# Shaping a nanobody against a DUF234 domain

The target was a DUF234 domain-containing protein from an unclassified Mesorhizobium, and the sequence used may be just one domain of it.

Target sequence: MKLLQQFRSQSYELLNQLQHEFLIIRALDWLKERPAYGRVTRWTWHPTSTGTATEPDLLGCRGEVALISAEITTSANPDGVIDQRMRRTLHKLANMSGERFYFVASATMAARATTKVGKANYPITVVNLNSDMA

Starting nanobody: QVQLVESGGGLVQAGGSLRLSCAASGFPISRYVMYWYRQAPGKEREWVAAINDKGDKTEYADSVKGRFTISRDNAKNTVYLQMNSLKPEDTAVYYCYVYVGREYWGQGTQVTVSA

In silico complex, binder last:
């Protein structure tokens, strides 16, 4: 049944978008504790694939100065395609301005990202948004 | 190990000028936004200025805009704050700040502006 397959595909896409947006909200909540957060006067939010490859998921600016650039991922495991995407995302983020954050939702993603950041000496802070869930 | 050391503070008459320096070690400032903050007696620490990693974009608190200039010398790994037309209200401890995996603050340098 083609209609059922279309519904399932649309439902999965909507759930992925909601999960990503939820993590962006949690990332903003985490960022409230950074001094730079209080200096931001404009937030730009790009939770979909409609932006260019050069735009971060979350950008905080004051005037012309980018103060915070962040990428957020819902991925749980850094295997295969996810690992390759992580490498590209960290490289992109390293070339952005401001305090740079990579937000993840699992300890395994955080560990892998931390290793990549360290090996490349990227100026990126890796944050596990689920580290608070004991 | 990341360290920030401010210098150049002192006593100056209103209308005068000072230049603060922030010598950084343990990381290359060329890859980070650098900030100046200040804390006046009895008040919360407030942001003063920011300069991006390339040095071509700067921002200032409204209270200092037009009088203060933030700059950087990446070869010396040092950030500066040129403070002109100083007012008694600028009296504070001035701090250099950076985020390199966590927050780092310098020890601060005292600026006192006499009437």
């Amino acid at each position: 049944m083609k209609l059922l397959q279309q519904f399932r595909s649309q439902s999965y896409e909507l759930l992925n978008q909601l999960q990503h947006e939820f993590l962006i909200i949690r990332a903003l909540d985490w960022l409230k504790e950074r001094p730079a957060y209080g200096r931001v006067t404009r937030w730009t939010w790009h939770p979909t694939s409609t932006g260019t490859a050069t735009e971060p998921d979350l950008l905080g600016c004051r005037g012309e100065v980018a103060l915070i650039s962040a990428e957020i991922t819902t991925s749980a495991n850094p295997d295969g395609v996810i690992d390759q995407r992580m490498r590209r995302t960290l490289h992109k983020l390293a070339n952005m301005s401001g305090e740079r954050f990579y937000f993840v939702a699992s300890a395994t993603m955080a560990a892998r990202a931390t290793t990549k950041v360290g090996k490349a000496n990227y100026p990126i802070t890796v944050v596990n948004l689920n580290s608070d869930m004991a | 190990q990341v360290q920030l050391v401010e210098s150049g503070g002192g006593l100056v008459q209103a209308g005068g000028s000072l230049r603060l320096s922030c010598a950084a070690s343990g990381f290359p400032i060329s890859r980070y936004v650098m900030y100046w903050y200040r804390q006046a007696p009895g008040k919360e620490r407030e942001w003063v200025a920011a300069i991006n990693d390339k040095g071509d974009k700067t921002e200032y608190a409204d209270s200092v805009k037009g009088r203060f200039t933030i700059s950087r010398d990446n070869a010396k790994n040092t950030v500066y704050l040129q403070m002109n037309s100083l007012k008694p209200e600028d009296t504070a401890v001035y701090y250099c700040y950076v985020y390199v995996g966590r927050e780092y603050w310098g020890q601060g340098t005292q600026v006192t502006v006499s009437a």

The site spanned a helical stretch around the target's R34, P35 and R39, strands carrying R62, L67 and E99, and a segment from N121 to T125. Numbering is sequential along each chain, with no antibody scheme applied.

At each step, a script made one swap in the running best, and the two were compared. Every structure and outcome here reflects a computational prediction, with nothing measured at the bench.

## The middle of the site

The first swap was V33L in CDR1, where the valine rested against the target's G98. It was predicted to stabilize the complex greatly. Leucine kept that contact and also reached the target's L67, so its extra length probably filled a nonpolar gap. L33 was carried forward.

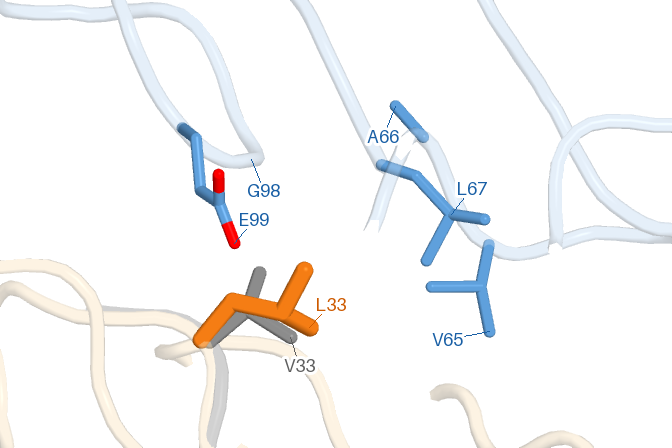
V33L near the target's L67, G98 and E99, with the old side chain in gray, the new one in orange and target residues in blue. Throughout, dashed lines are the polar contacts of just the one model drawn; some don't hold up in repeat predictions, and the text doesn't count them.

Next came Y99N in CDR3. The tyrosine lay against the target's R34, E99, F101 and T125. The prediction was a sharply destabilized complex. Asparagine touched only the target's E99, and the hydrogen bond it made there apparently could not replace a broad aromatic surface. Elsewhere, the binder's G101 gained a backbone hydrogen bond, but its R31 and E59 lost contacts and its E103 sat near the like-charged target E99.

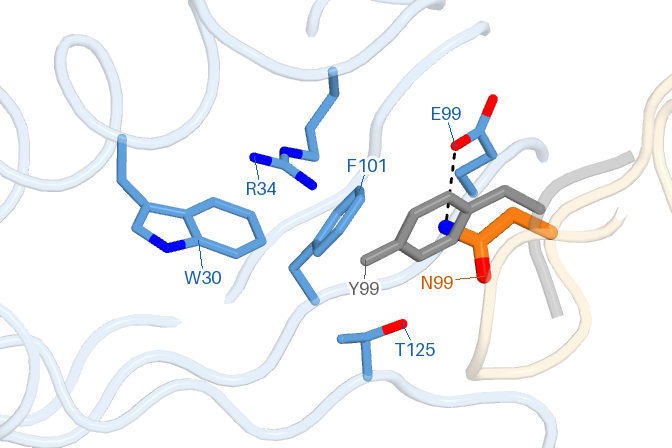
Y99N among the target's W30, R34, E99, F101 and T125.

R31K changed a CDR1 arginine that leaned on the target's P123, hydrogen-bonded to the N121 backbone and used its own backbone to bond with R100. Predicted stability hardly moved. Lysine reproduced all of these contacts, as a similarly long, positive side chain might. The running best kept R31.

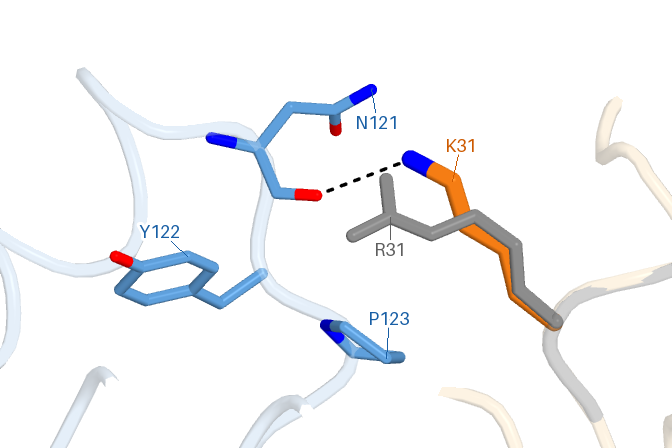
R31K beside the target's N121, Y122 and P123.

## The edges of CDR3 and CDR1

The binder's E103 formed a salt bridge with the target's R34 and touched P35. Swapping it, as E103I, was predicted to destabilize the complex severely. The variant had no reliable docked position, so its contacts could not be read. Lost charge or an awkward branched shape might have contributed, but this step could not separate them.

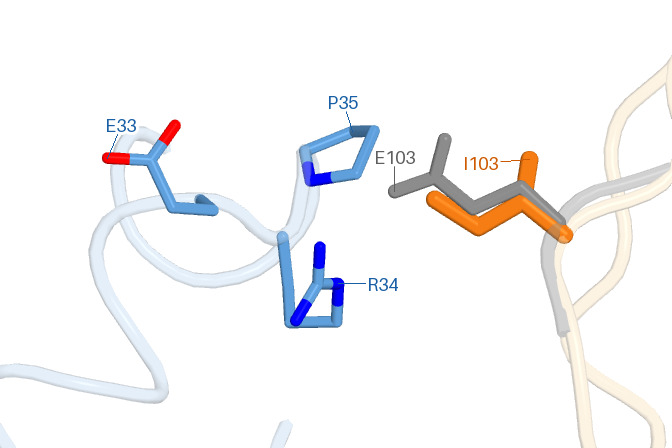
E103I laid onto the earlier design's pose, near the target's E33, R34 and P35.

G101Q added a side chain to a CDR3 glycine that only grazed the target's T125. This was predicted to stabilize the complex. Glutamine hydrogen-bonded to the backbone of the target's I124, likely supplying an anchor beyond glycine's reach. Although the binder's Y35 lost touch with the target's L67, Q101 joined L33 in the running best.

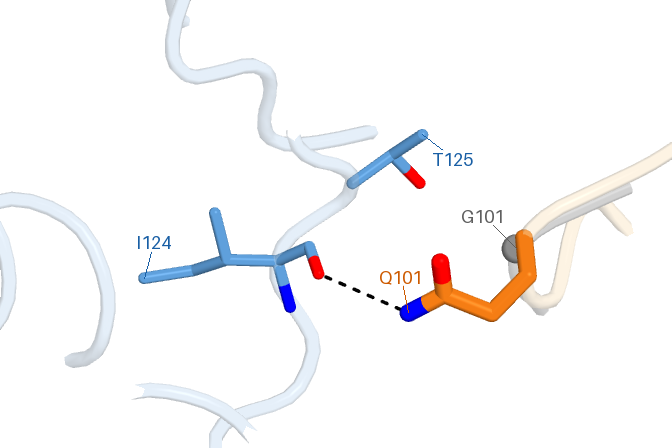
G101Q next to the target's I124 and T125.

In CDR1, Y32R replaced a tyrosine that sat against the target's P123. The complex came out destabilized in the prediction. Arginine touched the same proline, so the contacts did not explain the drop, and the tyrosine stayed.

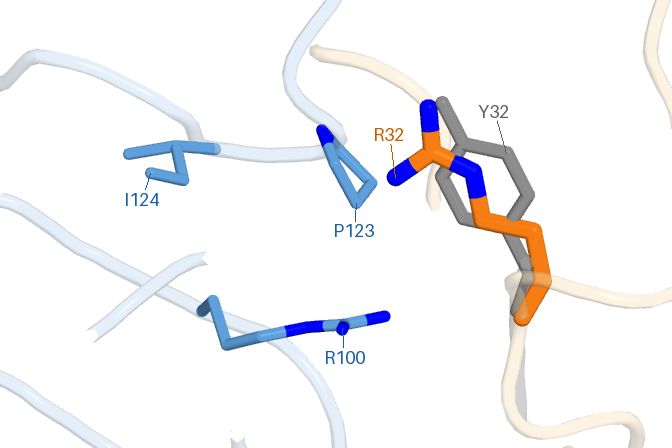
Y32R with the target's R100, P123 and I124.

## The target's helical stretch and E64 loop

By now, the binder's Y35 in CDR1 met the target only through a hydrogen bond to E99. The swap Y35M was predicted to stabilize the complex. Methionine gave up that bond and settled against the target's A36. Meanwhile, the binder's Y97 picked up a hydrogen bond to E99, its Y37 bonded to the target's P35 backbone, and its K57 reached the target's V65. A slimmer, flexible side chain may have let the surfaces sit together more closely. The running best now carried L33, M35 and Q101.

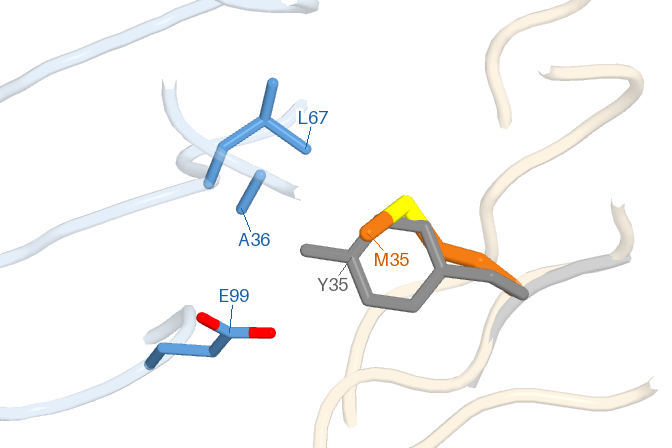
Y35M near the target's A36, L67 and E99.

K57R altered a CDR2 lysine that lay along the target's E64 and V65 and formed a salt bridge with E64. Predicted stability was essentially unchanged. Arginine touched both residues without the salt bridge, while the binder's R31 traded its bond to the target's N121 backbone for one to A94 and neared the like-charged R100. The salt bridge seemed dispensable, though K57 was retained.

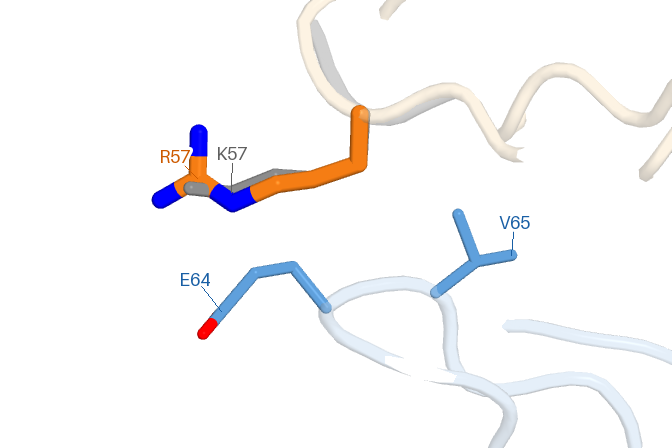
K57R alongside the target's E64 and V65.

## Between the target's P35 and E99

The binder's Y97, in CDR3, pressed against the target's P35 and E99 and hydrogen-bonded to the latter. With Y97D, the complex was predicted to be heavily destabilized. Aspartate lost those contacts and put a negative charge near E99, which probably added repulsion. The binder's Y37, K57 and W105 lost contacts too.

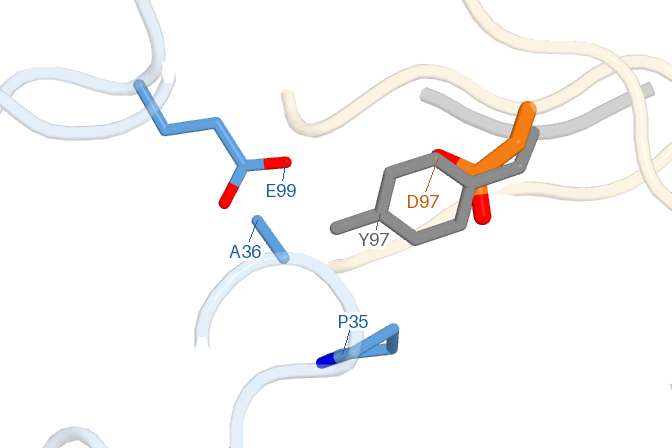
Y97D with the target's P35, A36 and E99.

Y97S exchanged the same bridging tyrosine for a small, neutral residue with a hydroxyl. It too was predicted to destabilize the complex greatly. Serine made no lasting contact with the target, suggesting that repulsion was not the whole story with aspartate. A hydroxyl was apparently of little use without the ring to carry it across.

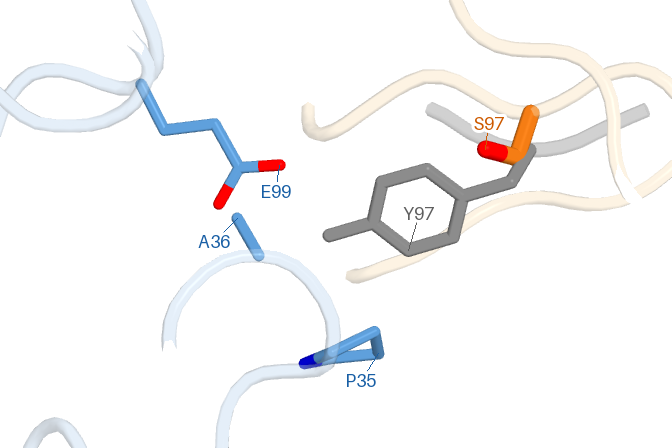
Y97S near the target's P35, A36 and E99.

Y97I put a nonpolar side chain in place of the ring that met the target's P35 and E99. A large predicted destabilization followed. Isoleucine found no consistent partner, so hydrophobicity alone did not seem enough. The binder's D53 gained a hydrogen bond to the target's S97, but its E103 lost the salt bridge to R34 and its W105 came away from P35.

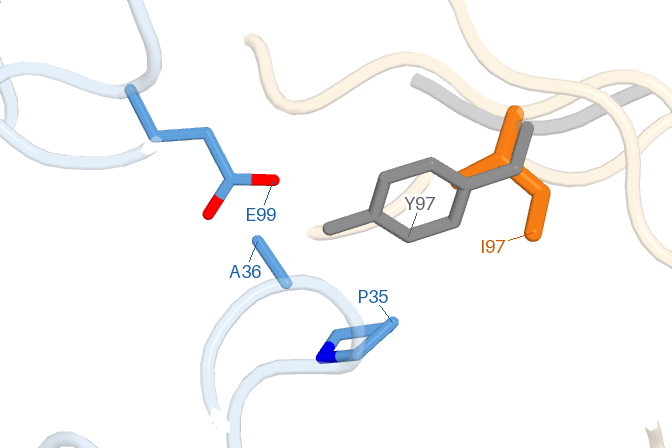
Y97I beside the target's P35, A36 and E99.

## Around the target's P123 and R34

Y32R was tried again, now with M35 in the binder, replacing the tyrosine that rested on the target's P123. This time the swap was predicted to leave stability about where it was. Arginine again touched P123, while the binder's K57 slipped off the target's V65. The contacts did not reveal why the two attempts differed, though the rest of the design may have mattered. Y32 remained.

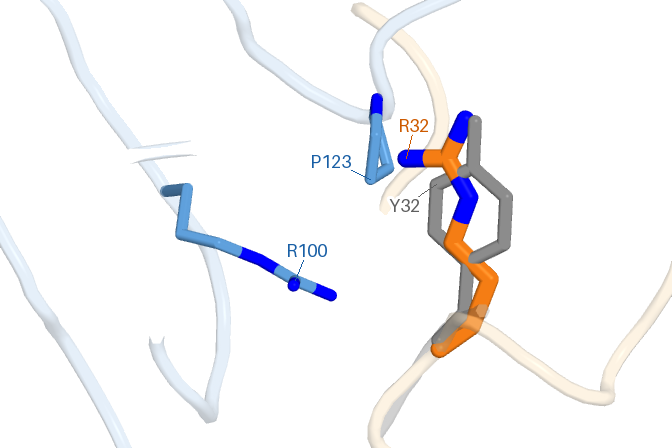
Y32R in the M35 design, with the target's R100 and P123.

E103Y revisited the glutamate that paired with the target's R34 and touched P35. The complex was predicted to be about as stable as before. Tyrosine kept the P35 contact without a salt bridge, so lost charge alone was unlikely to explain the isoleucine result. A flat ring may fit where a side chain branching close to the backbone does not. The running best kept E103.

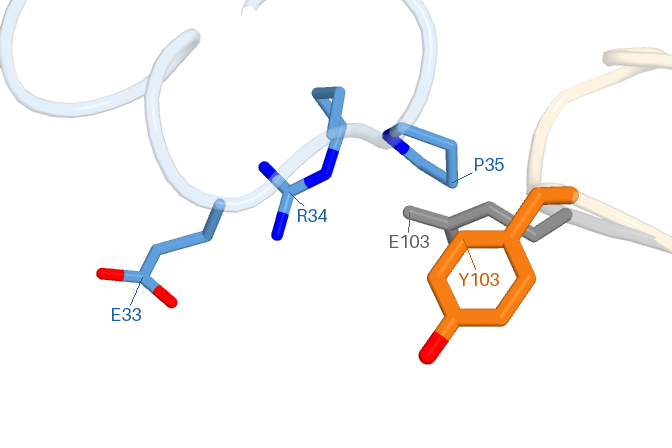
E103Y near the target's E33, R34 and P35.

R31Q removed the charge from the arginine that contacted the target's R100, N121 and P123. It was predicted neither to stabilize nor to destabilize the complex appreciably. Glutamine kept the backbone bond to R100 and the P123 contact but lost the bond to N121. The binder's K57 also left the target's V65, and the E103 salt bridge disappeared. Position 31 seemed not to need its charge, but R31 stayed.

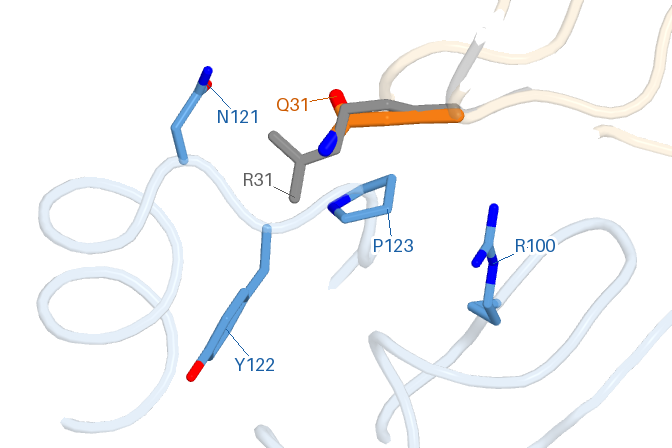
R31Q with the target's R100, N121, Y122 and P123.

## The face formed by CDR2 and CDR3

A50H enlarged a CDR2 alanine that just brushed the target's L67. The modelled complex was strongly destabilized. The nanobody docked differently, with histidine only skimming the target's A120 and Y122. The original arrangement probably had no room for the ring.

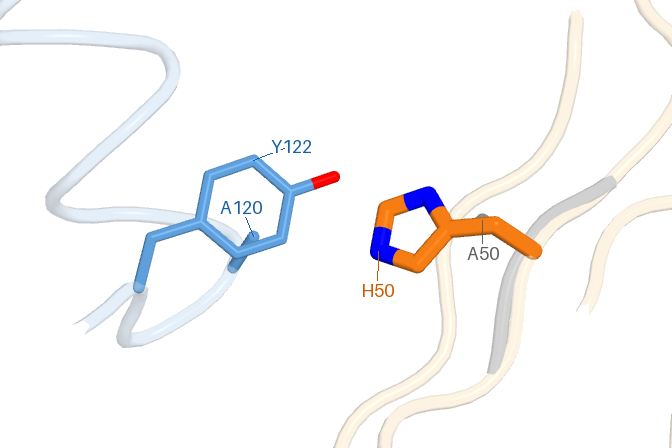
A50H near the target's A120 and Y122, with the old binder laid onto the new pose.

Y97V returned to the tyrosine spanning the target's P35 and E99. It was predicted to destabilize the complex by a wide margin. Valine held no stable contact, and like the other replacements was presumably too short. The binder's M35 and Y99 now touched the target's P35, and its D53 bonded to S97, but the W105 contact and E103 salt bridge were lost.

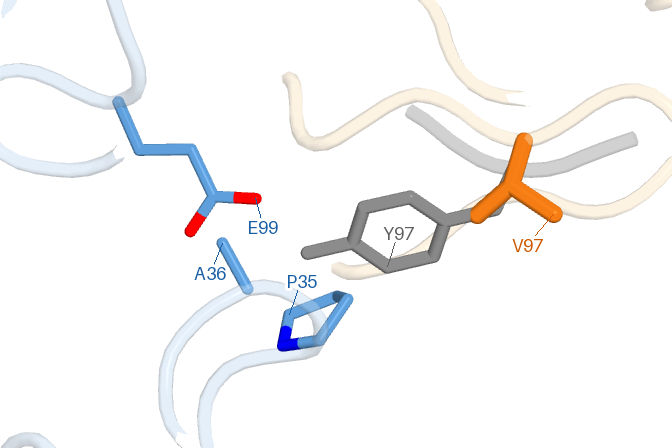
Y97V among the target's P35, A36 and E99.

E59W replaced a CDR2 glutamate that lay against the target's R62 and V65 and hydrogen-bonded to the E64 backbone. The predicted effect was a steep destabilization. No trustworthy binding arrangement emerged, leaving the cause uncertain. Tryptophan may have been too bulky, and it could not accept a hydrogen bond as glutamate can.

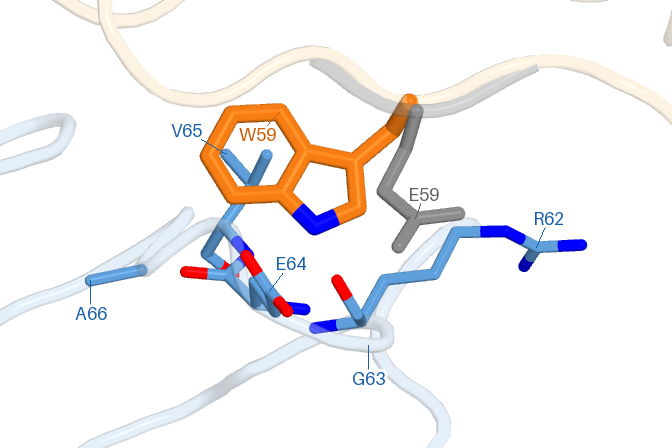
E59W laid onto the earlier design's pose, beside the target's R62, G63, E64 and V65.

## What this target wants

The best design overall carried V33L, Y35M and G101Q. It was predicted to form a far more stable complex than the starting nanobody, with a confidently modelled interface.

Final nanobody: QVQLVESGGGLVQAGGSLRLSCAASGFPISRYLMMWYRQAPGKEREWVAAINDKGDKTEYADSVKGRFTISRDNAKNTVYLQMNSLKPEDTAVYYCYVYVQREYWGQGTQVTVSA

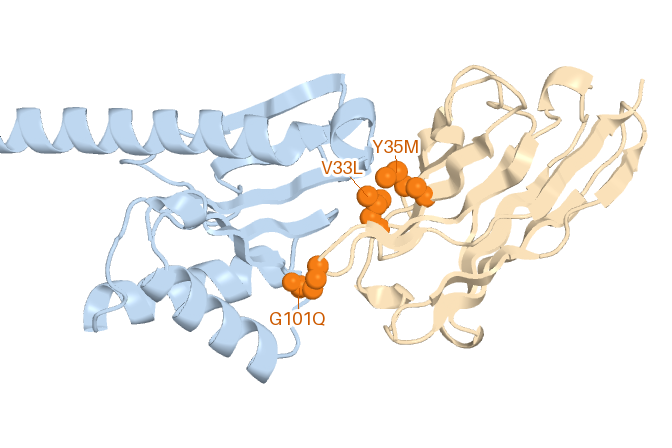
The whole final complex, with the target in pale blue, the binder in pale orange and the side chains that differ from the start as orange spheres.

The predictions favored tyrosines at binder positions 97 and 99, one spanning the target's P35 and E99, the other covering R34, E99, F101 and T125. Around them, they favored nonpolar side chains with reach: leucine at 33 for the target's L67 and G98, and methionine at 35 for A36. Glutamine at 101 added a hydrogen bond to the target's I124 backbone. The framework's Y37, W47 and W105 also made contacts but were never varied.

The binder's charges looked more negotiable. Position 31 accepted lysine or glutamine, 57 accepted arginine, and 103 accepted tyrosine, all without a predicted gain. At 32, tyrosine was the safer choice.

The predictions argued against smaller side chains at 97 or 99, isoleucine at 103, and bulky rings at 50 or 59, where they favored keeping a small alanine and a hydrogen-bonding glutamate.